Substitutions in a minibinder against the bacterial ribonuclease P protein component

The target was the protein component of bacterial ribonuclease P.

Target sequence: MKRKFRLRKSTEFQRVRRYGSSFAHPLIVLLALPNEQEFSRFGIAAGRSLGNAVHRNRAKRLMRAALQPLFRHVAPGWDVLLIARKPLLGASFPQIQSALSELSTRAKILTNAR

Starting binder sequence: SEEVRRLAERIAELIRQLREAGFDPSRHIRVFERRVAREAKTPEDLANIMSTFINQLETLLEGARRQLAEAAQ

A model of the two together, with the target as the first chain:
């Protein structure tokens, strides 16, 4: 995923956390906030409650992989923050994919186009 | 078309409600207008761009109303 499609600055993460609409799943929290760009941006976080750096990095890698097939179906103009929850580390990859798809539908951030 | 007219009425209403809630959507409107100009080749394209914008305005409105409610407490 190209660098321009990533949330990178802490201020960007903070704005989405504060002002975004939040959608919870046992594995993932999705936050979505309209941005002022003509494309969507994605951030991935894993809190210290997941464990050490190895656990957090694994959770982020799994979420990045789950995002790949969904990425092009997200409508432009959204800042999206994905936060891994601890149960994600014990979930199967299809379960993580399903959680992300369900959250994206609930957030109404997917394109209507086929 | 009837669908586009209905979507336009919804957008206008959401913009009015956002301003009433103290949110200035001017920058988001400019982005929407640019997308329409560059990407709306068919009536279906326009309706899809408008539907996306409606979802975005609804998200902003929810946030603006939540902040007003929190400030009133």
């Amino acid at each position: 995923m190209k660098r321009k499609f990533r949330l990178r600055k802490s201020t960007e993460f903070q704005r989405v956390r504060r002002y975004g609409s939040s959608f919870a799943h046992p594995l993932i929290v999705l936050l979505a906030l309209p941005n002022e760009q003509e494309f969507s941006r994605f951030g991935i976080a894993a809190g210290r409650s997941l464990g050490n750096a190895v656990h957090r990095n694994r959770a982020k890698r799994l979420m990045r992989a789950a995002l790949q097939p969904l990425f092009r179906h997200v409508a432009p103009g959204w800042d999206v923050l994905l936060i891994a929850r601890k149960p994600l580390l014990g979930a199967s990859f299809p379960q993580i994919q399903s959680a992300l798809s369900e959250l994206s539908t609930r957030a109404k951030i997917l394109t209507n186009a086929r | 078309s009837e669908e586009v007219r209905r979507l336009a009425e919804r957008i206008a209403e959401l913009i009015r409600q956002l301003r009433e809630a103290g949110f200035d959507p001017s920058r988001h409107i400019r982005v929407f207008e640019r997308r329409v100009a560059r990407e709306a080749k068919t009536p279906e394209d326009l309706a899809n761009i408008m539907s996306t914008f409606i979802n975005q305005l609804e998200t902003l409105l929810e946030g603006a109303r939540r902040q007003l409610a929190e400030a009133a407490q």

All structures and binding outcomes described here were computed, not measured.

For the Gln56Tyr variant, predicted binding was far worse than for the starting design. Gln56, on the binder's third helix, had rested against the target's Pro34 and Trp78 while hydrogen bonding to the backbone of Pro76 and Gly77. With tyrosine there, the binder could not be placed reliably. An amide can both donate and accept hydrogen bonds along an exposed backbone, and a rigid phenol ring probably could not reproduce that geometry. The starting design remained the current lead.

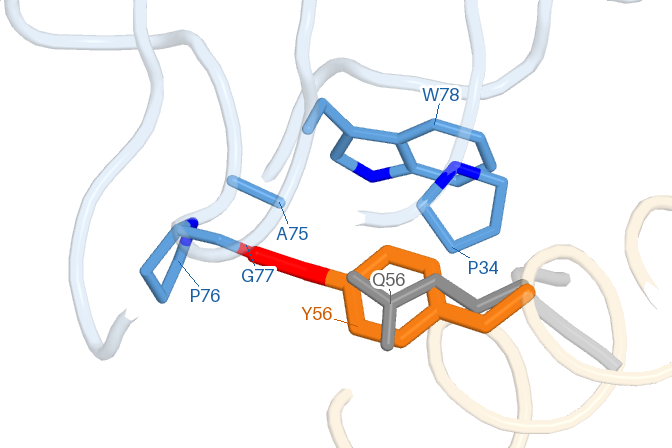
Gln56Tyr beside target residues Pro34, Ala75, Pro76, Gly77 and Trp78, with the old side chain in gray, the new one in orange and the target's residues in blue. In every panel, a dashed line is a polar contact in that particular model; the text follows the consensus of the predictions, so the two can differ.

With Gln67Glu, the binder was predicted to hold the target much less tightly. Gln67, farther along the third helix, had lain against Tyr19 in a target helix, and the variant had no dependable pose. The substitution kept the shape and added a negative charge, which might have been expected to suit the target's nearby Arg18. The contacts did not explain the loss, and the glutamine stayed.

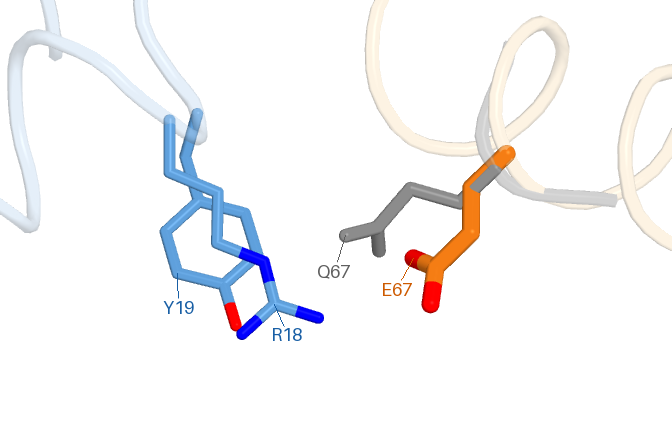
Gln67Glu near the target's Arg18 and Tyr19, with the variant laid onto the earlier design's pose.

Together, Arg34Gln and Leu60Ile lowered the predicted affinity. Arg34, on the binder's second helix, had formed a salt bridge with Glu38 in a target loop, while Leu60, on the third, had touched the target's Pro34. The variant's placement was uncertain. Glutamine gave up the charge and isoleucine moved a branch closer to the backbone, so either could have been responsible. Neither was kept.

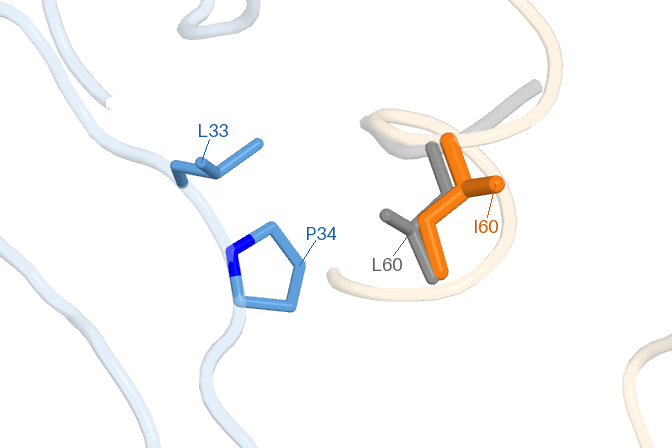
Leu60Ile beside the target's Leu33 and Pro34.

When the binder was modified through Leu60Phe, its computed affinity fell steeply, and no trustworthy pose emerged. Phenylalanine is hydrophobic like leucine, but larger and flat. I would infer that the contact with the target's Pro34 depended on the shape of the side chain as well as on its nonpolar character.

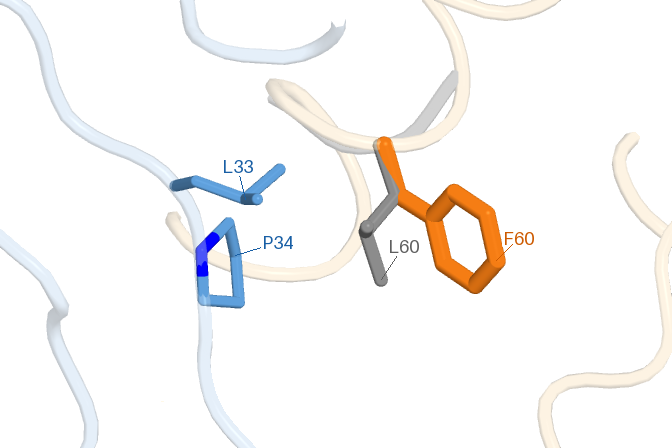
Leu60Phe near the target's Leu33 and Pro34, with the variant laid onto the earlier design's pose.

With Arg34Ile, the modelled association deteriorated. The salt bridge to the target's Glu38 disappeared, and the binder adopted a different pose, in which Ile34 lay against the target's Ser21 and Phe23. That new contact belonged to a rearranged and less favorable complex. The result suggested that the arginine's charge helped to hold the second helix beside the acidic loop.

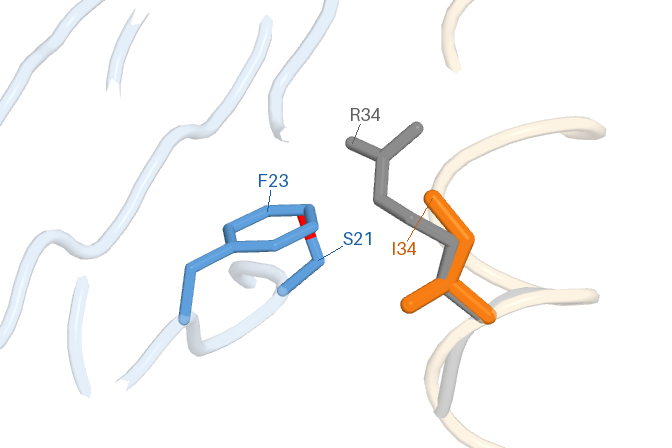
Arg34Ile with the target's Ser21 and Phe23, the old binder having been laid onto the new pose.

Relative to the current lead, still the starting design, Leu60Glu gave a far poorer predicted binder. The leucine's contact with the target's Pro34 gave way to a complex that could not be modelled with confidence. A proline ring offers a carboxylate nothing in return for shedding water. Taken with the phenylalanine result, this pointed to a need for a nonpolar side chain of about leucine's size and shape.

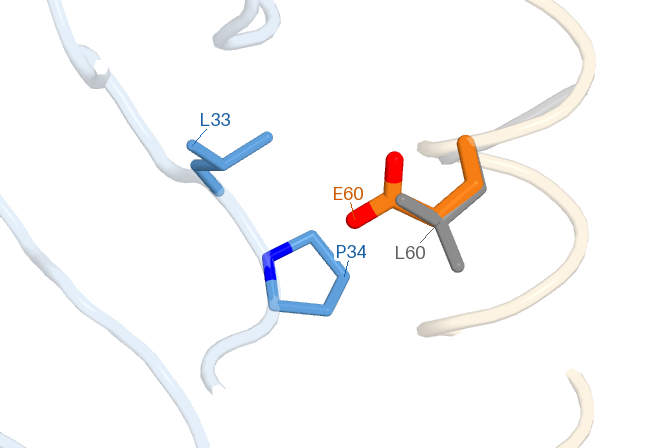
Leu60Glu near the target's Leu33 and Pro34, with the variant laid onto the earlier design's pose.

For the Val31Ala variant, the interface was predicted to be weaker. Val31, on the second helix, had leaned on the target's Glu36, which alanine only grazed. Even a charged residue has methylene groups to pack against, and the valine probably made use of them. An unfavorable approach between the binder's Glu39 and the target's Glu38 also disappeared, but that did not rescue the variant.

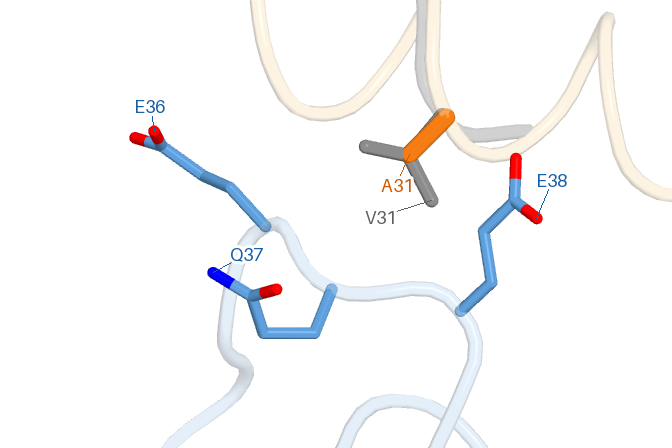
Val31Ala beside the target's Glu36, Gln37 and Glu38.

With Thr59Ser, the binder appeared in the prediction to bind less tightly. Thr59, on the third helix, had sat against Pro34 and Trp78 in the target's strands. Serine kept both contacts and added a hydrogen bond to the target's Ser21, so a simple inventory would have favored it. The likely cost was threonine's methyl group, whose fit against this nonpolar surface may have been worth more than the new bond.

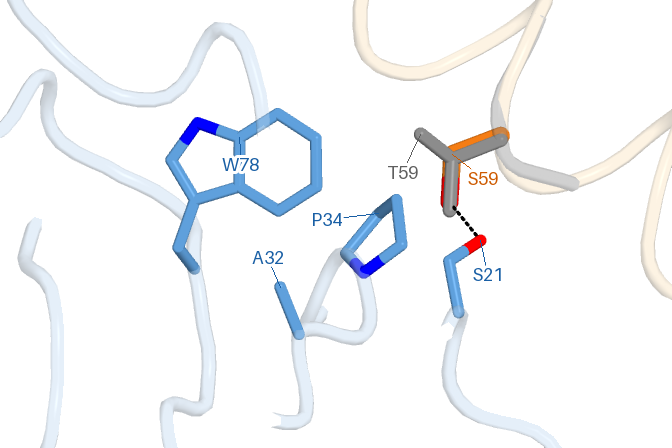
Thr59Ser among the target's Ser21, Ala32, Pro34 and Trp78.

Gln56Ser sharply lowered the predicted affinity and left the binding mode unresolved. Serine is polar, but was probably too short to lie across the target's Pro34 and Trp78 and still reach the backbone of Pro76 and Gly77. Since both a larger and a smaller residue had fared badly, this site seemed to require glutamine's combination of length and hydrogen bonding.

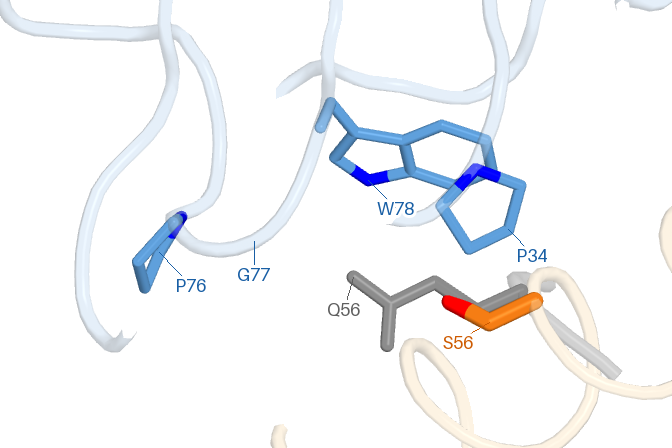
Gln56Ser beside the target's Pro34, Pro76, Gly77 and Trp78.

When Ala71Glu was introduced, the computed affinity fell a long way. Ala71, near the end of the third helix, had made no consistent contact with the target, yet the variant lost its well-defined pose. No lost contact accounted for this. As with Gln67Glu, negative charge had been added toward the binder's C-terminus, although any shared electrostatic cause remained a guess.

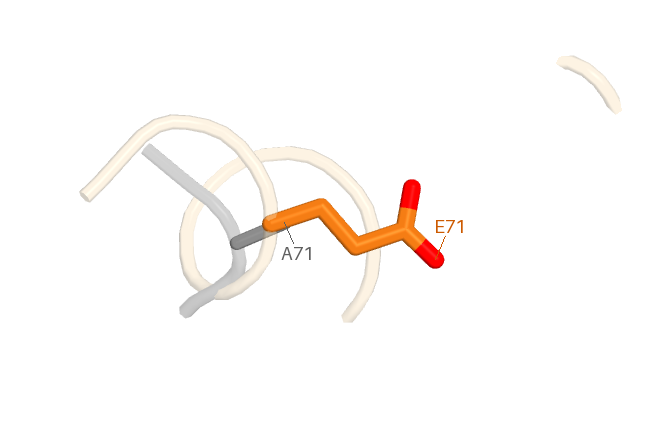
Ala71Glu, with the variant laid onto the earlier design's pose and no target residue close enough to be drawn.

With Thr52Phe, the predicted association worsened. Thr52, on the third helix, had touched Ala75 in a target loop. Phenylalanine kept that contact and reached on to the target's Leu110, Thr111 and Asn112, while the binder's Glu39 no longer sat close to the target's Glu38. Both changes looked helpful, so the contacts offered no clear explanation. The ring may have been accommodated at some cost to the fit elsewhere.

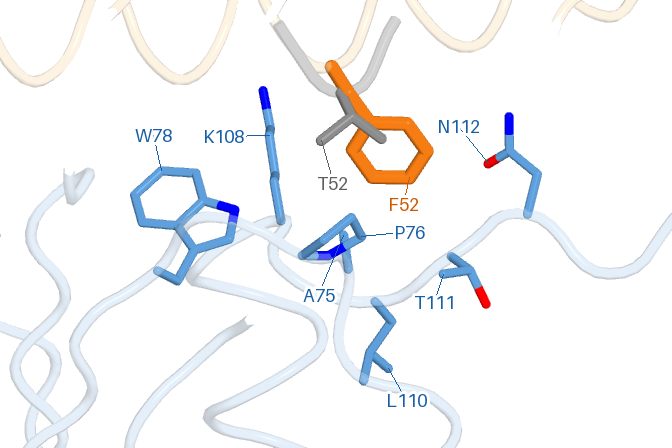
Thr52Phe among the target's Ala75, Pro76, Trp78, Lys108, Leu110, Thr111 and Asn112.

Compared with the current lead, Asn55Asp with Thr59Ile made a much poorer predicted binder. The binder's Asn55 had lain against the target's Lys108 and hydrogen bonded to its backbone, and Thr59 had covered Pro34 and Trp78. No reliable pose was found for the pair. Aspartate cannot donate a hydrogen bond to a backbone carbonyl as asparagine can, and isoleucine adds bulk while removing a hydroxyl, but the two effects could not be separated.

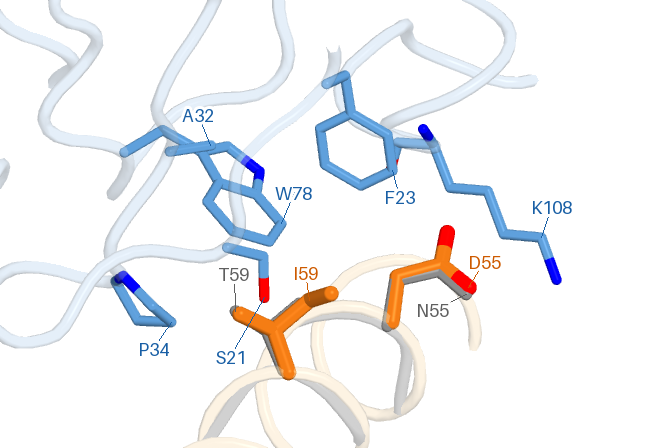
Thr59Ile and Asn55Asp near the target's Ser21, Phe23, Ala32, Pro34, Trp78 and Lys108, with the variant laid onto the earlier design's pose.

For the variant carrying Arg34Asp and Glu62Ser, modelled binding was far worse, with no settled placement on the target. In the original pose, aspartate would have turned the salt bridge with the target's Glu38 into a repulsion. Serine at binder position 62 might also have fallen short of the target's Ser21, to which the glutamate had hydrogen bonded. The loss agreed with the earlier Arg34 variants, though it could not be assigned to that position alone.

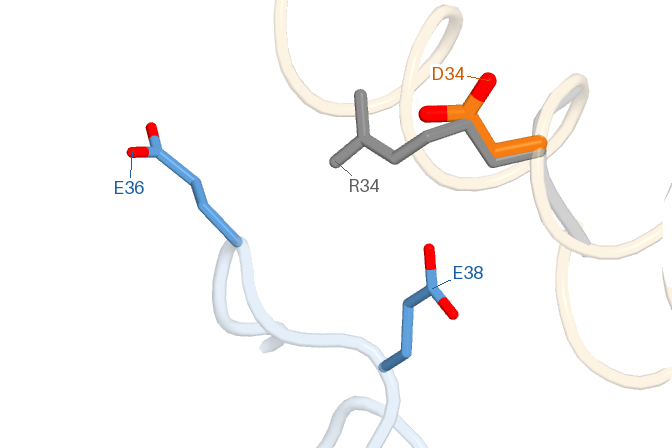
Arg34Asp near the target's Glu36 and Glu38, with the variant laid onto the earlier design's pose.

With Gln17Lys and Thr42Ser, the binder was predicted to bind more tightly. Position 17 lay on the first helix and position 42 in the loop between the second and third, and neither touched the target consistently before or after. The close approach of the binder's Glu39 to the target's Glu38 was relieved, but that had also happened in weaker variants and was not a sufficient explanation. The benefit was presumably indirect, perhaps through overall charge or the set of the helices, and neither substitution could be credited alone. Both were carried forward, and this variant became the current lead.

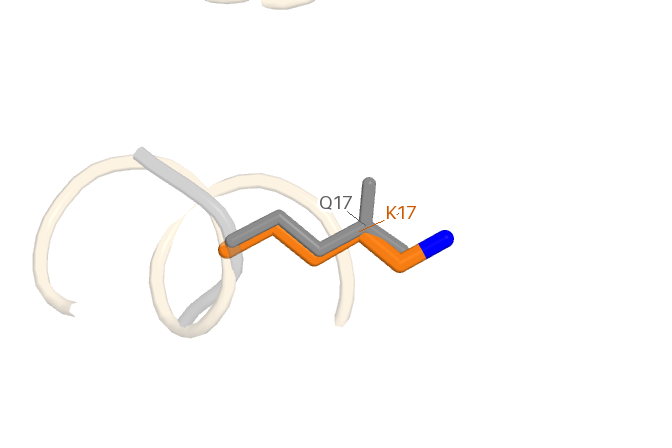
Gln17Lys, with no target residue close enough to be drawn.

On that background, Val31Arg and Thr52Ile greatly lowered the predicted affinity. The binder's Val31 had met the target's Glu36 and its Thr52 had met Ala75, whereas the variant could not be positioned with any certainty. An arginine near a glutamate might have seemed attractive, but both substitutions enlarged residues that were already in contact. Crowding at either site was plausible, and neither was retained.

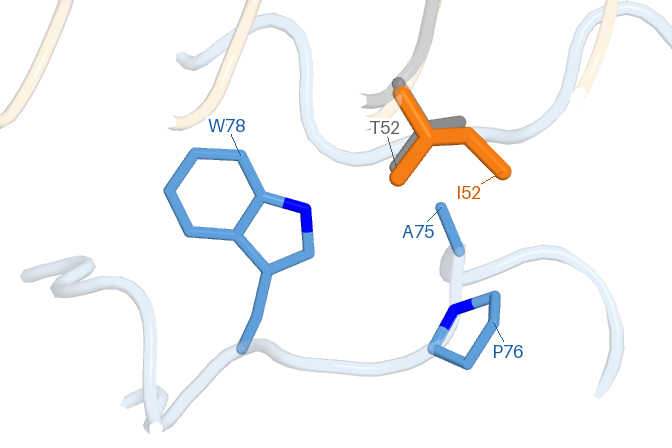
Thr52Ile near the target's Ala75, Pro76 and Trp78, with the variant laid onto the earlier design's pose.

When the current lead was modified through Arg35Trp, its computed affinity held about steady. Arg35, on the second helix, had rested on the target's Pro76, and tryptophan did the same, suggesting that this contact needed surface more than charge. Elsewhere the binder's His28 gained contact with the target's Glu36, while its Glu62 lost the hydrogen bond to the target's Ser21. These changes may have offset each other, and the arginine stayed.

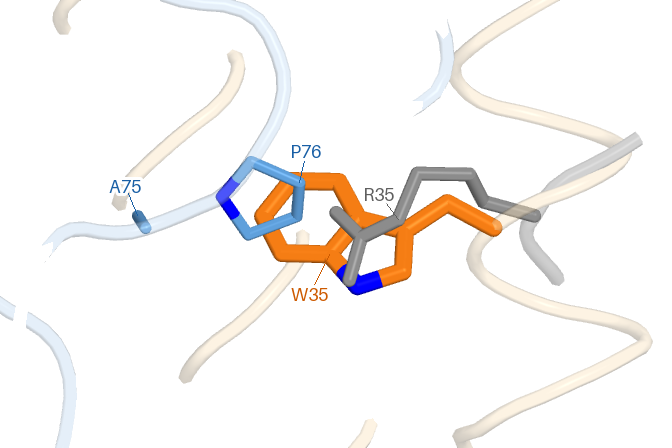
Arg35Trp beside the target's Ala75 and Pro76.

With Arg27Ser and Thr59Lys, the modelled association deteriorated severely, and the pose became unreliable. Arg27, on the second helix, had both lain against the target's Glu36 and formed a salt bridge with it, which serine had no charge to sustain. Lysine at binder position 59 put a long, charged chain where threonine had fitted against the target's Pro34 and Trp78. Either could have been damaging, and the pair was dropped.

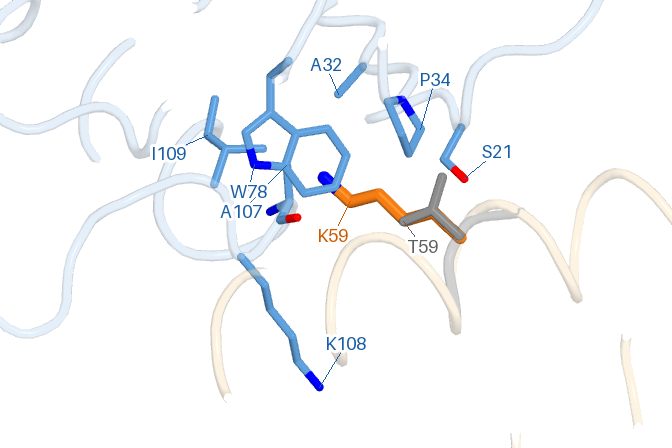
Thr59Lys near the target's Ser21, Ala32, Pro34, Trp78, Ala107, Lys108 and Ile109, with the variant laid onto the earlier design's pose.

Relative to the current lead, Arg66Met yielded a far weaker predicted binder. In that lead, Arg66 on the third helix had hydrogen bonded to the backbone of the target's Tyr19. Methionine kept much of the length but had neither the hydrogen bond donors nor the charge, and no convincing pose was obtained. Losing either property could have mattered, and the arginine was kept.

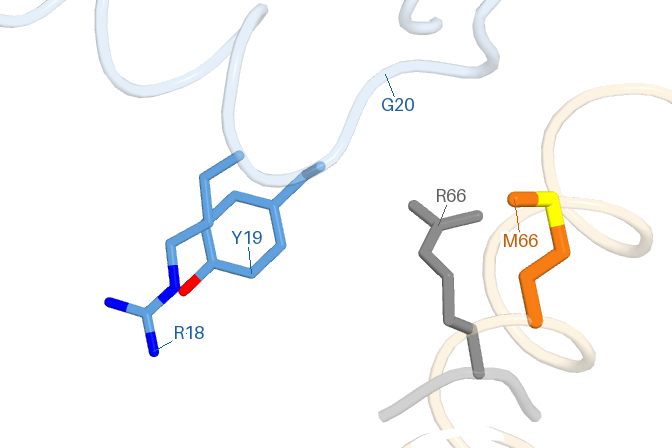
Arg66Met beside the target's Arg18, Tyr19 and Gly20.

For the Gln67Lys variant, predicted binding was better. In the current lead, Gln67 had touched the target's Tyr19 and hydrogen bonded to its Arg18, yet lysine made no lasting contact with the target. Direct contacts therefore did not explain the gain. Since glutamate here had been strongly unfavorable in the starting design, charge may have mattered more than the glutamine's interactions, though attraction to Arg18 would have predicted the opposite order. The substitution was carried forward.

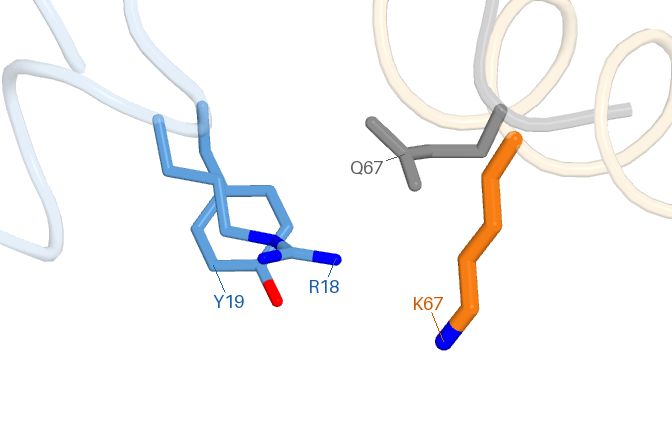
Gln67Lys near the target's Arg18 and Tyr19.

That variant, combining Gln17Lys, Thr42Ser and Gln67Lys, was the best design overall, with a confidently modelled interface and far better predicted binding than the start. It retained the central contacts of the second and third helices. In addition, the binder's His28 touched the target's Glu36, and its Asp45 formed a salt bridge with the target's Arg114. The hydrogen bond from the binder's Arg66 was not among its steady contacts.

Final binder sequence: SEEVRRLAERIAELIRKLREAGFDPSRHIRVFERRVAREAKSPEDLANIMSTFINQLETLLEGARRKLAEAAQ

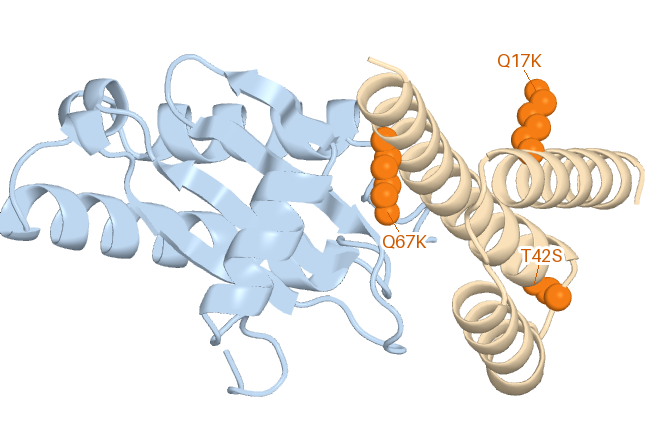
The whole final complex, with the target in pale blue, the binder in pale orange and the side chains that differ from the start as orange spheres.

The predictions favored a closely fitted third helix over the target's Pro34 and Trp78. That meant glutamine at binder position 56 to reach the backbone of Pro76 and Gly77, threonine at 59, leucine at 60, and a modest side chain such as threonine at 52 against Ala75. The binder's Asn55 and Glu62 supplied hydrogen bonds to the target's Lys108 backbone and Ser21, although neither was tested alone. Along the second helix, the favored designs met the target's acidic Glu36 and Glu38 with arginines at 27, 34 and 38, of which only Arg34 was tested singly, and with valine at 31. Position 35 accepted either arginine or tryptophan against the target's Pro76.

The predictions disfavored aromatic residues at binder positions 52, 56 and 60, trimming of 31, 56 or 59, a carboxylate at 60, and replacement of Arg34 or Arg66. Near the C-terminus they favored lysine at 67 and disfavored glutamate at 67 or 71. Both computed gains came with an added lysine that made no steady contact with the target, so what the predictions favored was an intact central interface with adjustments outside it, possibly toward more positive charge.